Designing a minibinder for an Mth938-like domain-containing protein

Our target is a bacterial Mth938-like domain-containing protein, with this sequence: MITGYRFGKIVIDGKPFTHDLILIGNEIKPDWWRTESHRLDIEDIRSVIEEAHPTILVLGAGKFGMMKVPEETKNWLTAQGVQLIVETTGKAVKIYNRLSETQNIVGAFHISC

Our starting minibinder is: QPFSEDEQERYFDRTAEEAKRVRTPGGARRFLRDLRRALRRRGETRQGRLFYKEMRYVAREALKANQ

In silico complex, binder last:
Amino acid sequence: MITGYRFGKIVIDGKPFTHDLILIGNEIKPDWWRTESHRLDIEDIRSVIEEAHPTILVLGAGKFGMMKVPEETKNWLTAQGVQLIVETTGKAVKIYNRLSETQNIVGAFHISC
Amino acid sequence: QPFSEDEQERYFDRTAEEAKRVRTPGGARRFLRDLRRALRRRGETRQGRLFYKEMRYVAREALKANQ
Repeated sequence: MITGYRFGKIVIDGKPFTHDLILIGNEIKPDWWRTESHRLDIEDIRSVIEEAHPTILVLGAGKFGMMKVPEETKNWLTAQGVQLIVETTGKAVKIYNRLSETQNIVGAFHISC
Repeated sequence: QPFSEDEQERYFDRTAEEAKRVRTPGGARRFLRDLRRALRRRGETRQGRLFYKEMRYVAREALKANQ
């Protein structure tokens, strides 16, 4: 599914994307925007979680892992029954590819810092 | 002189580690000045401009951690 990643560029099934994005199964939601670029707030993911009801959210926190997840957001995800996995985006893409084969998951990817 | 994609990724990795080691405002200013000069020498690219912007953020976070 995710076939490449480097700073500022993620490749999905051979197609390049240069903005943050969300994956739900085979669906690509491009141009994922957050109020604060290096923080994941509940409102940045609420609609996706409510639409997909995933068991796991895989978060790519940027190539250098600079994105933060507030405790409020972690607690909300737990309350939704969603396990949160946070890794650098390079690691997160590998985890997403592995887990998406067998589980109902969402991937949210910050592709720069 | 332009980098290959692999050389650029290695340069970005090393540079990000340097940014994380910034401890003082003067150090941050010198780091960012030197980075801007290096990126200009390699030409103005979208990835270079994005990387510079992100390194400003990384250096700022490193300063906050030292407070």

Every structure and binding outcome we discuss comes from computation, and none has been measured.

We begin with F12H, K20E and E61D. The binder's Phe12 rests on target Phe7, Lys20 grazes target Phe64 and Met66, and Glu61 lies against that methionine. When these swaps are applied, contact with the target should weaken sharply. No reliable pose emerges, so the starting design remains our template, the one we build on. Histidine is smaller and more polar than phenylalanine and may cover Phe7 poorly, though any of the swaps could be responsible.

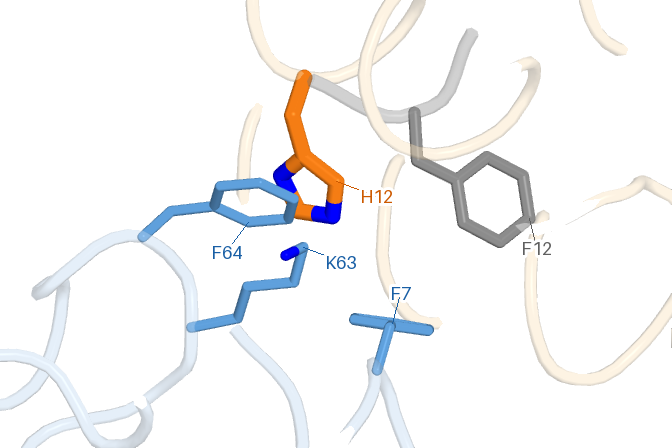
F12H overlaid on the template's pose near target Phe7, Lys63 and Phe64, with the old side chain gray, the new one orange and target residues blue. Only one of the repeated predictions is pictured each time, with dashes for its possible hydrogen bonds; the discussion ignores those that don't recur across predictions.

Next come E9D, F12Q and D13N, all on the first helix. The binder's Glu9 lies against target Arg6, hydrogen bonds to the backbone of Phe7 and forms a salt bridge with Lys63. Asp13 pairs with the same lysine, and Phe12 covers Phe7. On assessment, the variant is predicted to fall far below the template. Its placement is uncertain, plausibly because a shorter acid, a lost charge and a lost ring weaken both polar and nonpolar contacts.

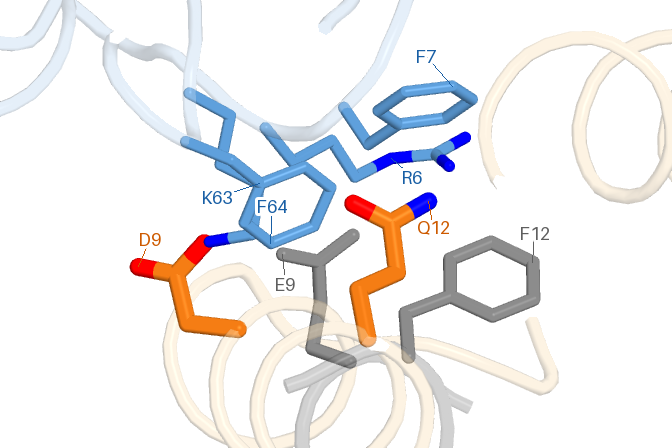
E9D and F12Q overlaid on the template's pose, with target Arg6, Phe7 and Lys63.

Now we combine F12H with R46L and E54V. Besides Phe12 on target Phe7, this involves the binder's Arg46, which touches target Thr18, and Glu54, which lies against target Phe7, Ser112 and Cys113 and hydrogen bonds to His38 and Ser112. At a quick pass, the set seems to hurt predicted binding badly. There is no dependable complex to inspect, but valine cannot make glutamate's side-chain hydrogen bonds, which may add to any cost of His12.

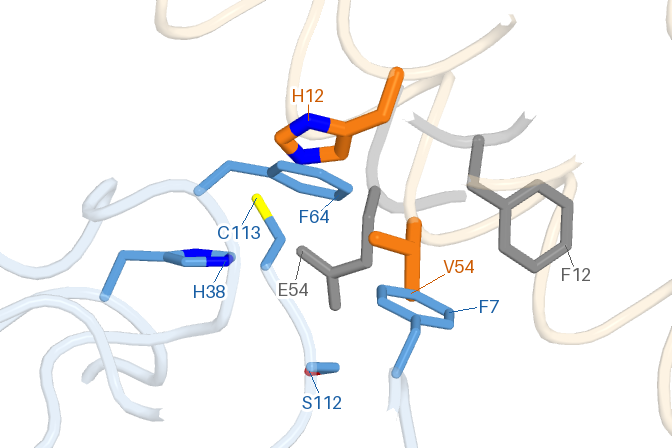
E54V and F12H overlaid on the template's pose, with target Phe7, His38, Ser112 and Cys113.

The following step is E9K, Q47D and Y57M. The binder's Glu9 pairs with target Lys63, Gln47 hydrogen bonds to the backbone of target Phe7, and Tyr57 sits against target His38 and Met66. Modelled binding deteriorates greatly, leaving no trustworthy pose. Lys9 would bring positive charge to target Arg6 and Lys63, so repulsion is a reasonable suspect, as is the loss of the broad tyrosine ring.

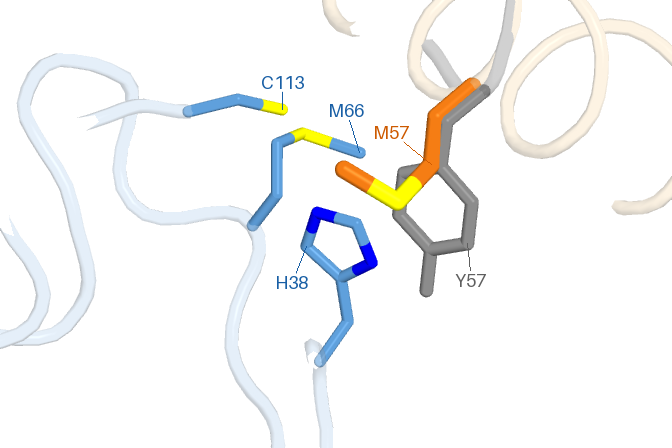
Y57M overlaid on the template's pose, with target His38, Met66 and Cys113.

Consider A16F, Q47W and F51L. The binder's Ala16 touches target Phe64, Gln47 bonds to the Phe7 backbone, and Phe51 contacts both of those target rings. Relative to the template, these swaps make the predicted interaction much weaker. The binder finds no settled position. Perhaps leucine cannot span both rings, or tryptophan crowds Phe7.

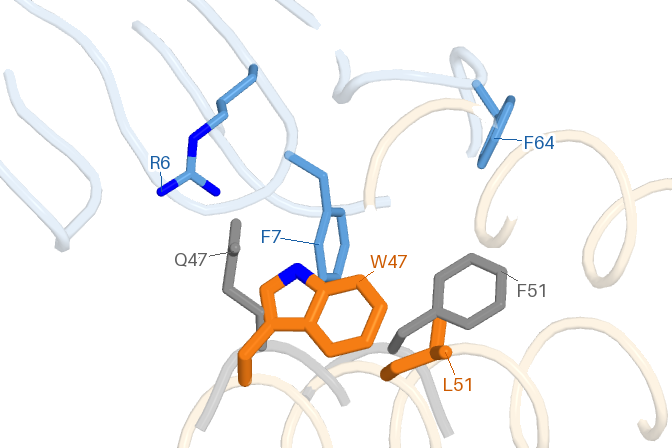
F51L and Q47W with target Arg6, Phe7 and Phe64.

We turn to S4F, D13T and T15I. The binder's Ser4 and Thr15 have no steady contact with the target, while Asp13 forms a salt bridge with target Lys63. This variant is expected to bind about as well as the template, which we keep. Phe4 and Ile15 stay off the target, Thr13 only brushes Lys63 and Phe64, and the binder's Glu5 loses its salt bridge with target Arg6. Those lost bridges therefore look dispensable here, perhaps because Glu9 still serves the same positive patch.

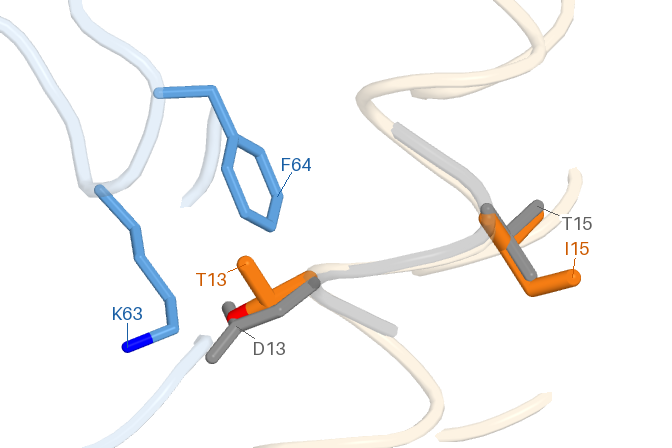
D13T and T15I with target Lys63 and Phe64.

Then we have E5Q, Q47E and E54R. The binder's Glu5 pairs with target Arg6, Gln47 bonds to the backbone of target Phe7, and Glu54 bonds to target His38 and Ser112. With these applied, the modelled hold on the target weakens drastically, and no convincing pose remains. Having just seen the Glu5 bridge go at little cost, we might suspect the other swaps, especially a long, positive arginine where an acid met His38.

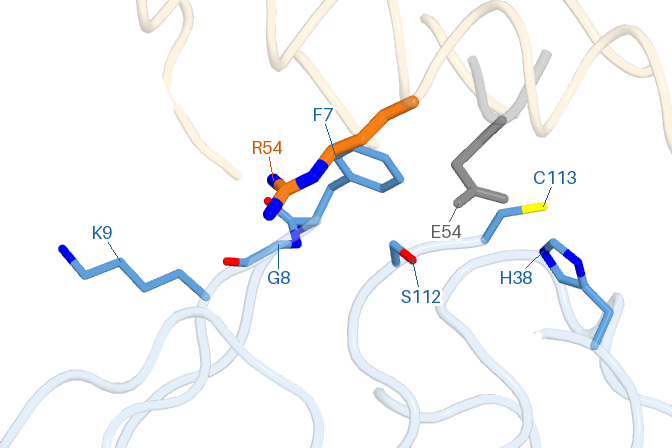
E54R overlaid on the template's pose, with target Phe7, His38, Ser112 and Cys113.

Our next swaps are Y11F, A16Y and E44G. The binder's Ala16 touches target Phe64, while Tyr11 and the loop residue Glu44 make no lasting target contact. Assessed together, they are predicted to outperform the template, and this variant becomes the new one. Tyr16 lies against Phe64, while Phe11 and Gly44 remain off the target. The gain comes even though Arg46 leaves target Thr18 and Glu54 lets go of target Ser112. A ring offers Phe64 more surface than a methyl group, which is a plausible explanation, though the swaps are not separated. If so, the earlier trouble with A16F more likely came from its companions.

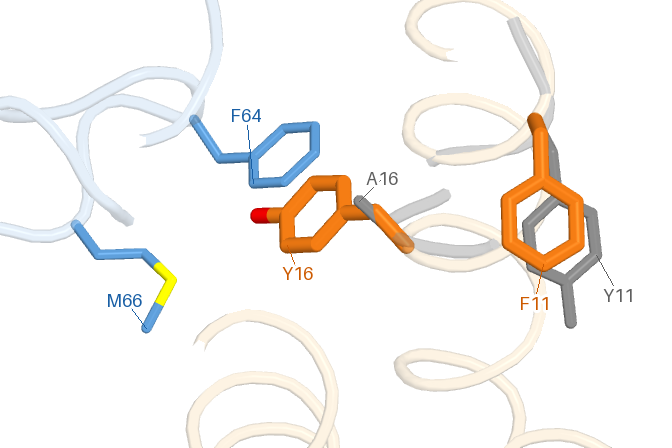
A16Y and Y11F with target Phe64 and Met66.

On this template we try S4D, A59L and A62V. None of these binder residues touches the target consistently, with Ser4 in a loop and both alanines in the third helix. A first look suggests they help predicted binding, so all are carried forward. The new side chains also stay off the target, but the binder's Glu5 gains a salt bridge with target Lys9, and Glu61 settles against target Met66. The effect appears indirect. Aspartate may cap the first helix, or the larger side chains may steady the fold, but the contacts cannot tell us.

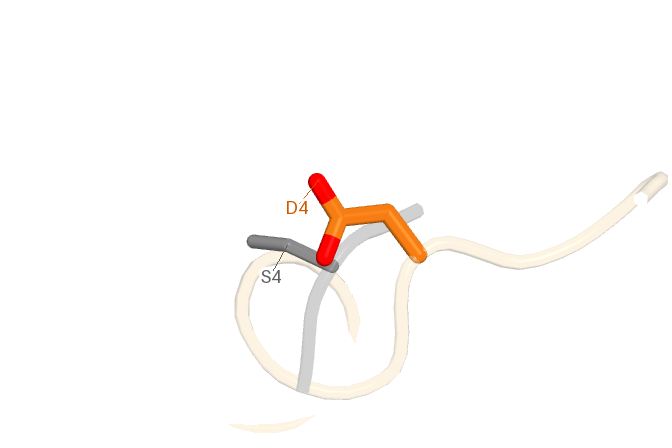
S4D, with no target residue near enough to be drawn.

Now take E5Q, E9L and F51R. The binder's Glu5 pairs with target Arg6 and Lys9, Glu9 engages target Lys63 and the Phe7 backbone, and Phe51 lies on target Phe7 and Phe64. Computed binding deteriorates severely, with no credible pose. A likely reason is mismatch on both fronts, since acids disappear beside positive residues while a charge arrives among nonpolar rings.

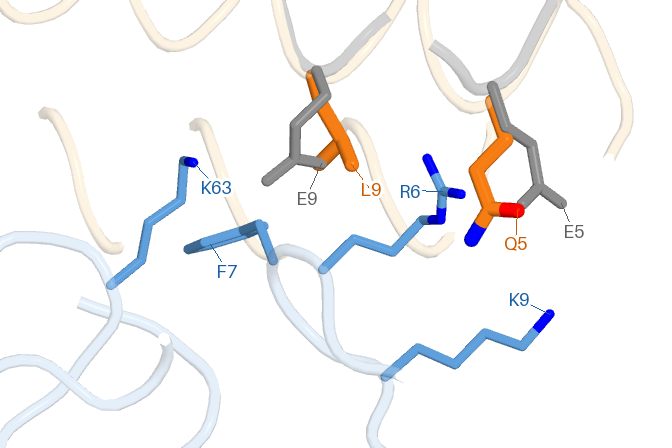
E9L and E5Q overlaid on the template's pose, with target Arg6, Phe7, Lys9 and Lys63.

Another step brings E9S, Y57R and E61M. The binder's Glu9 reaches target Arg6, Phe7 and Lys63, Tyr57 covers target His38 and Met66, and Glu61 also touches Met66. Against the template, the predicted interaction is far weaker, and the arrangement is unresolved. Serine is probably too short, as well as uncharged, to stand in for glutamate, and arginine may be a poor substitute for the ring at 57.

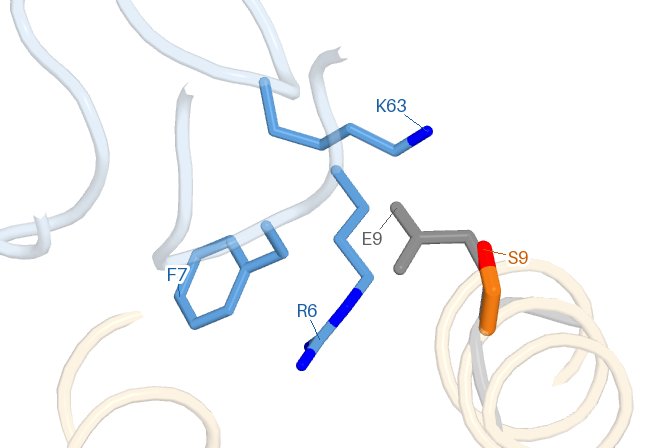
E9S with target Arg6, Phe7 and Lys63.

We move to E5A, F12I and Y57N. The binder's Glu5 pairs with target Arg6 and Lys9, Phe12 rests on target Phe7, and Tyr57 on target His38 and Met66. This variant is expected to bind much more loosely. Ala5 makes a backbone hydrogen bond to Arg6, Ile12 touches Phe7 and Lys63, and Asn57 scarcely reaches its neighbours. The binder's Glu54 picks up target Phe64, but Glu9 loses its bond to the Phe7 backbone. Smaller side chains seem to keep some contact without preserving the fit.

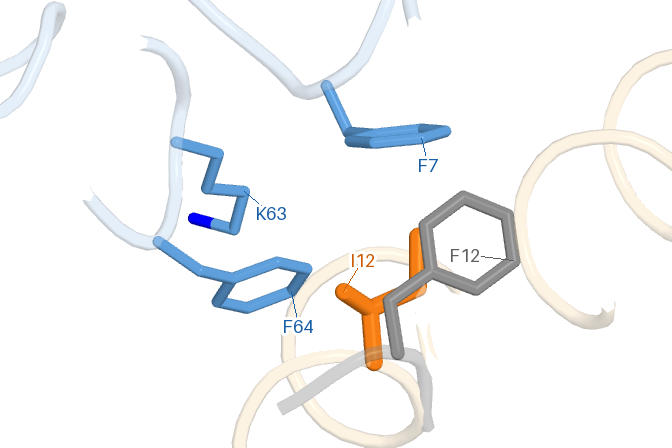
F12I with target Phe7, Lys63 and Phe64.

Next are D4F, E5Y and Q47R. The binder's Asp4 has no steady target contact, Glu5 pairs with target Arg6 and Lys9, and Gln47 bonds to the backbone of target Phe7. When these are applied, contact with the target should weaken. Phe4 skims target Tyr5 and Arg6, Tyr5 of the binder makes no stable contact, and Arg47 presses against the like-charged Arg6. The binder's Phe3 gains contact with target Thr3, Gly4 and Val93, but this apparently cannot offset the repulsion and the lost salt bridges.

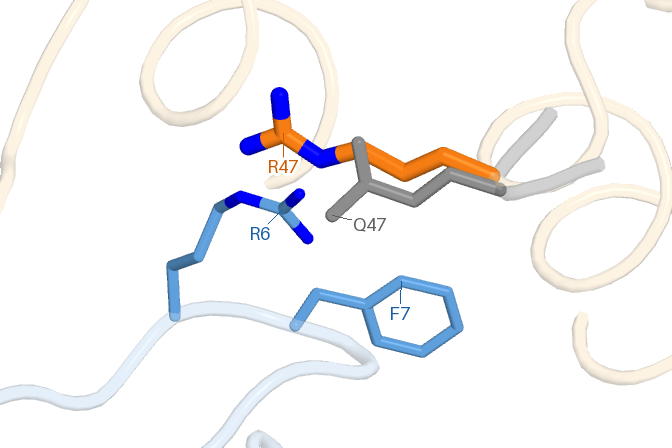
Q47R with target Arg6 and Phe7.

Now we apply E9R, E54I and E61D. The binder's Glu9 pairs with target Lys63, Glu54 bonds to target His38, and Glu61 rests on target Met66. In the assessment, predicted binding falls far short of the template's. The binder adopts a different pose, with Arg9 on target His38 and Met66, Ile54 on target Phe7, Lys63 and Phe64, and Asp61 out of steady contact. The original glutamates may therefore help set the binder's orientation.

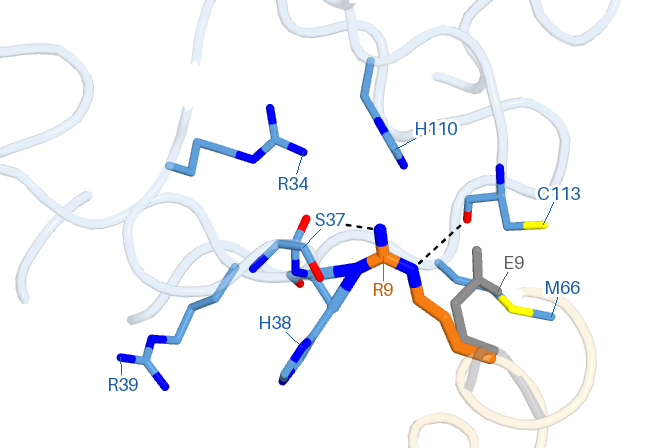
E9R with the earlier binder overlaid on the variant's pose, near target His38, Arg39 and Met66.

Then come E9Q, F51W and E54W. The binder's Glu9 engages target Lys63 and the Phe7 backbone, Phe51 contacts target Phe7 and Phe64, and Glu54 lies by target Phe7, Ser112 and Cys113 while bonding to His38. At first pass, these seem to hurt modelled binding heavily, and no pose can be trusted. Glutamine keeps the length of glutamate without its charge, and the tryptophans may be too bulky around Phe7.

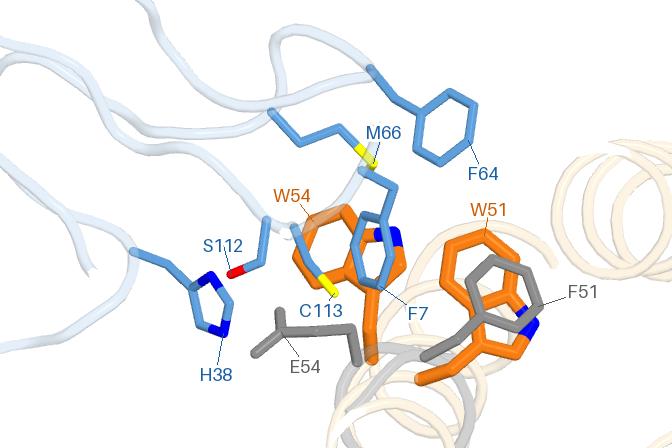
E54W and F51W with target Phe7, His38, Phe64 and Cys113.

We also try Q47V and G48H. The binder's Gln47 hydrogen bonds to the backbone of target Phe7, and Gly48 has no regular target contact. Predicted binding improves, and we keep both swaps. Val47 gives up the hydrogen bond and nestles against Phe7, while His48 stays off the target. A compact nonpolar group may suit this spot better than the charged or bulky ones tried earlier. Replacing glycine could also firm up the helix, so the credit remains shared.

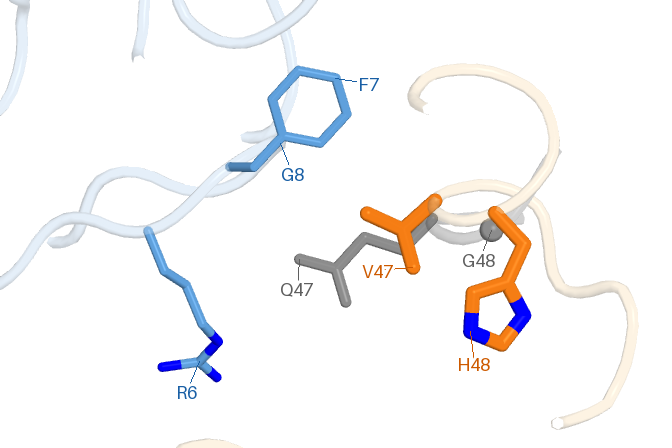
Q47V and G48H with target Arg6, Phe7 and Gly8.

That gives us the best design of the run, predicted to bind far better than the start and with a confidently modelled interface. It carries S4D, Y11F, A16Y, E44G, Q47V, G48H, A59L and A62V: QPFDEDEQERFFDRTYEEAKRVRTPGGARRFLRDLRRALRRRGGTRVHRLFYKEMRYVLREVLKANQ

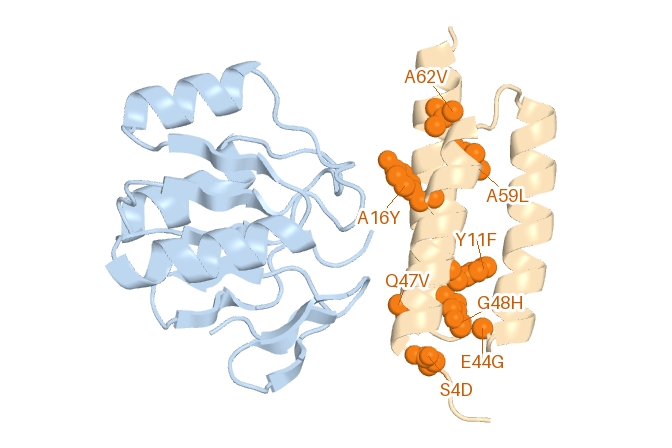
The whole final complex, with the target pale blue, the binder pale orange and side chains that differ from the start as orange spheres.

So what does this target want? The predictions favor nonpolar cover for its Phe7 and Phe64. The binder's Phe12, a compact Val47 and Leu50 meet Phe7, Tyr16 and Met55 meet Phe64, and Phe51 spans both. Further along, Tyr57 covers target His38 and Met66, with Val58 and Glu61 also against the methionine.

They also favor glutamate at binder position 9, for target Lys63 and the Phe7 backbone, and at 54, for target His38. Glu5 and Asp13 add salt bridges to target Arg6 and Lys63 that look more expendable. Positions off the interface are worth varying too, since one predicted gain comes entirely from them.

The predictions argue against positive charge near target Arg6 and Lys63, and against replacing the binder's Glu9, Phe12, Phe51, Glu54 or Tyr57. Every variant that changes one of those is computed to bind far worse, although each carries other swaps too, so their individual importance remains an inference.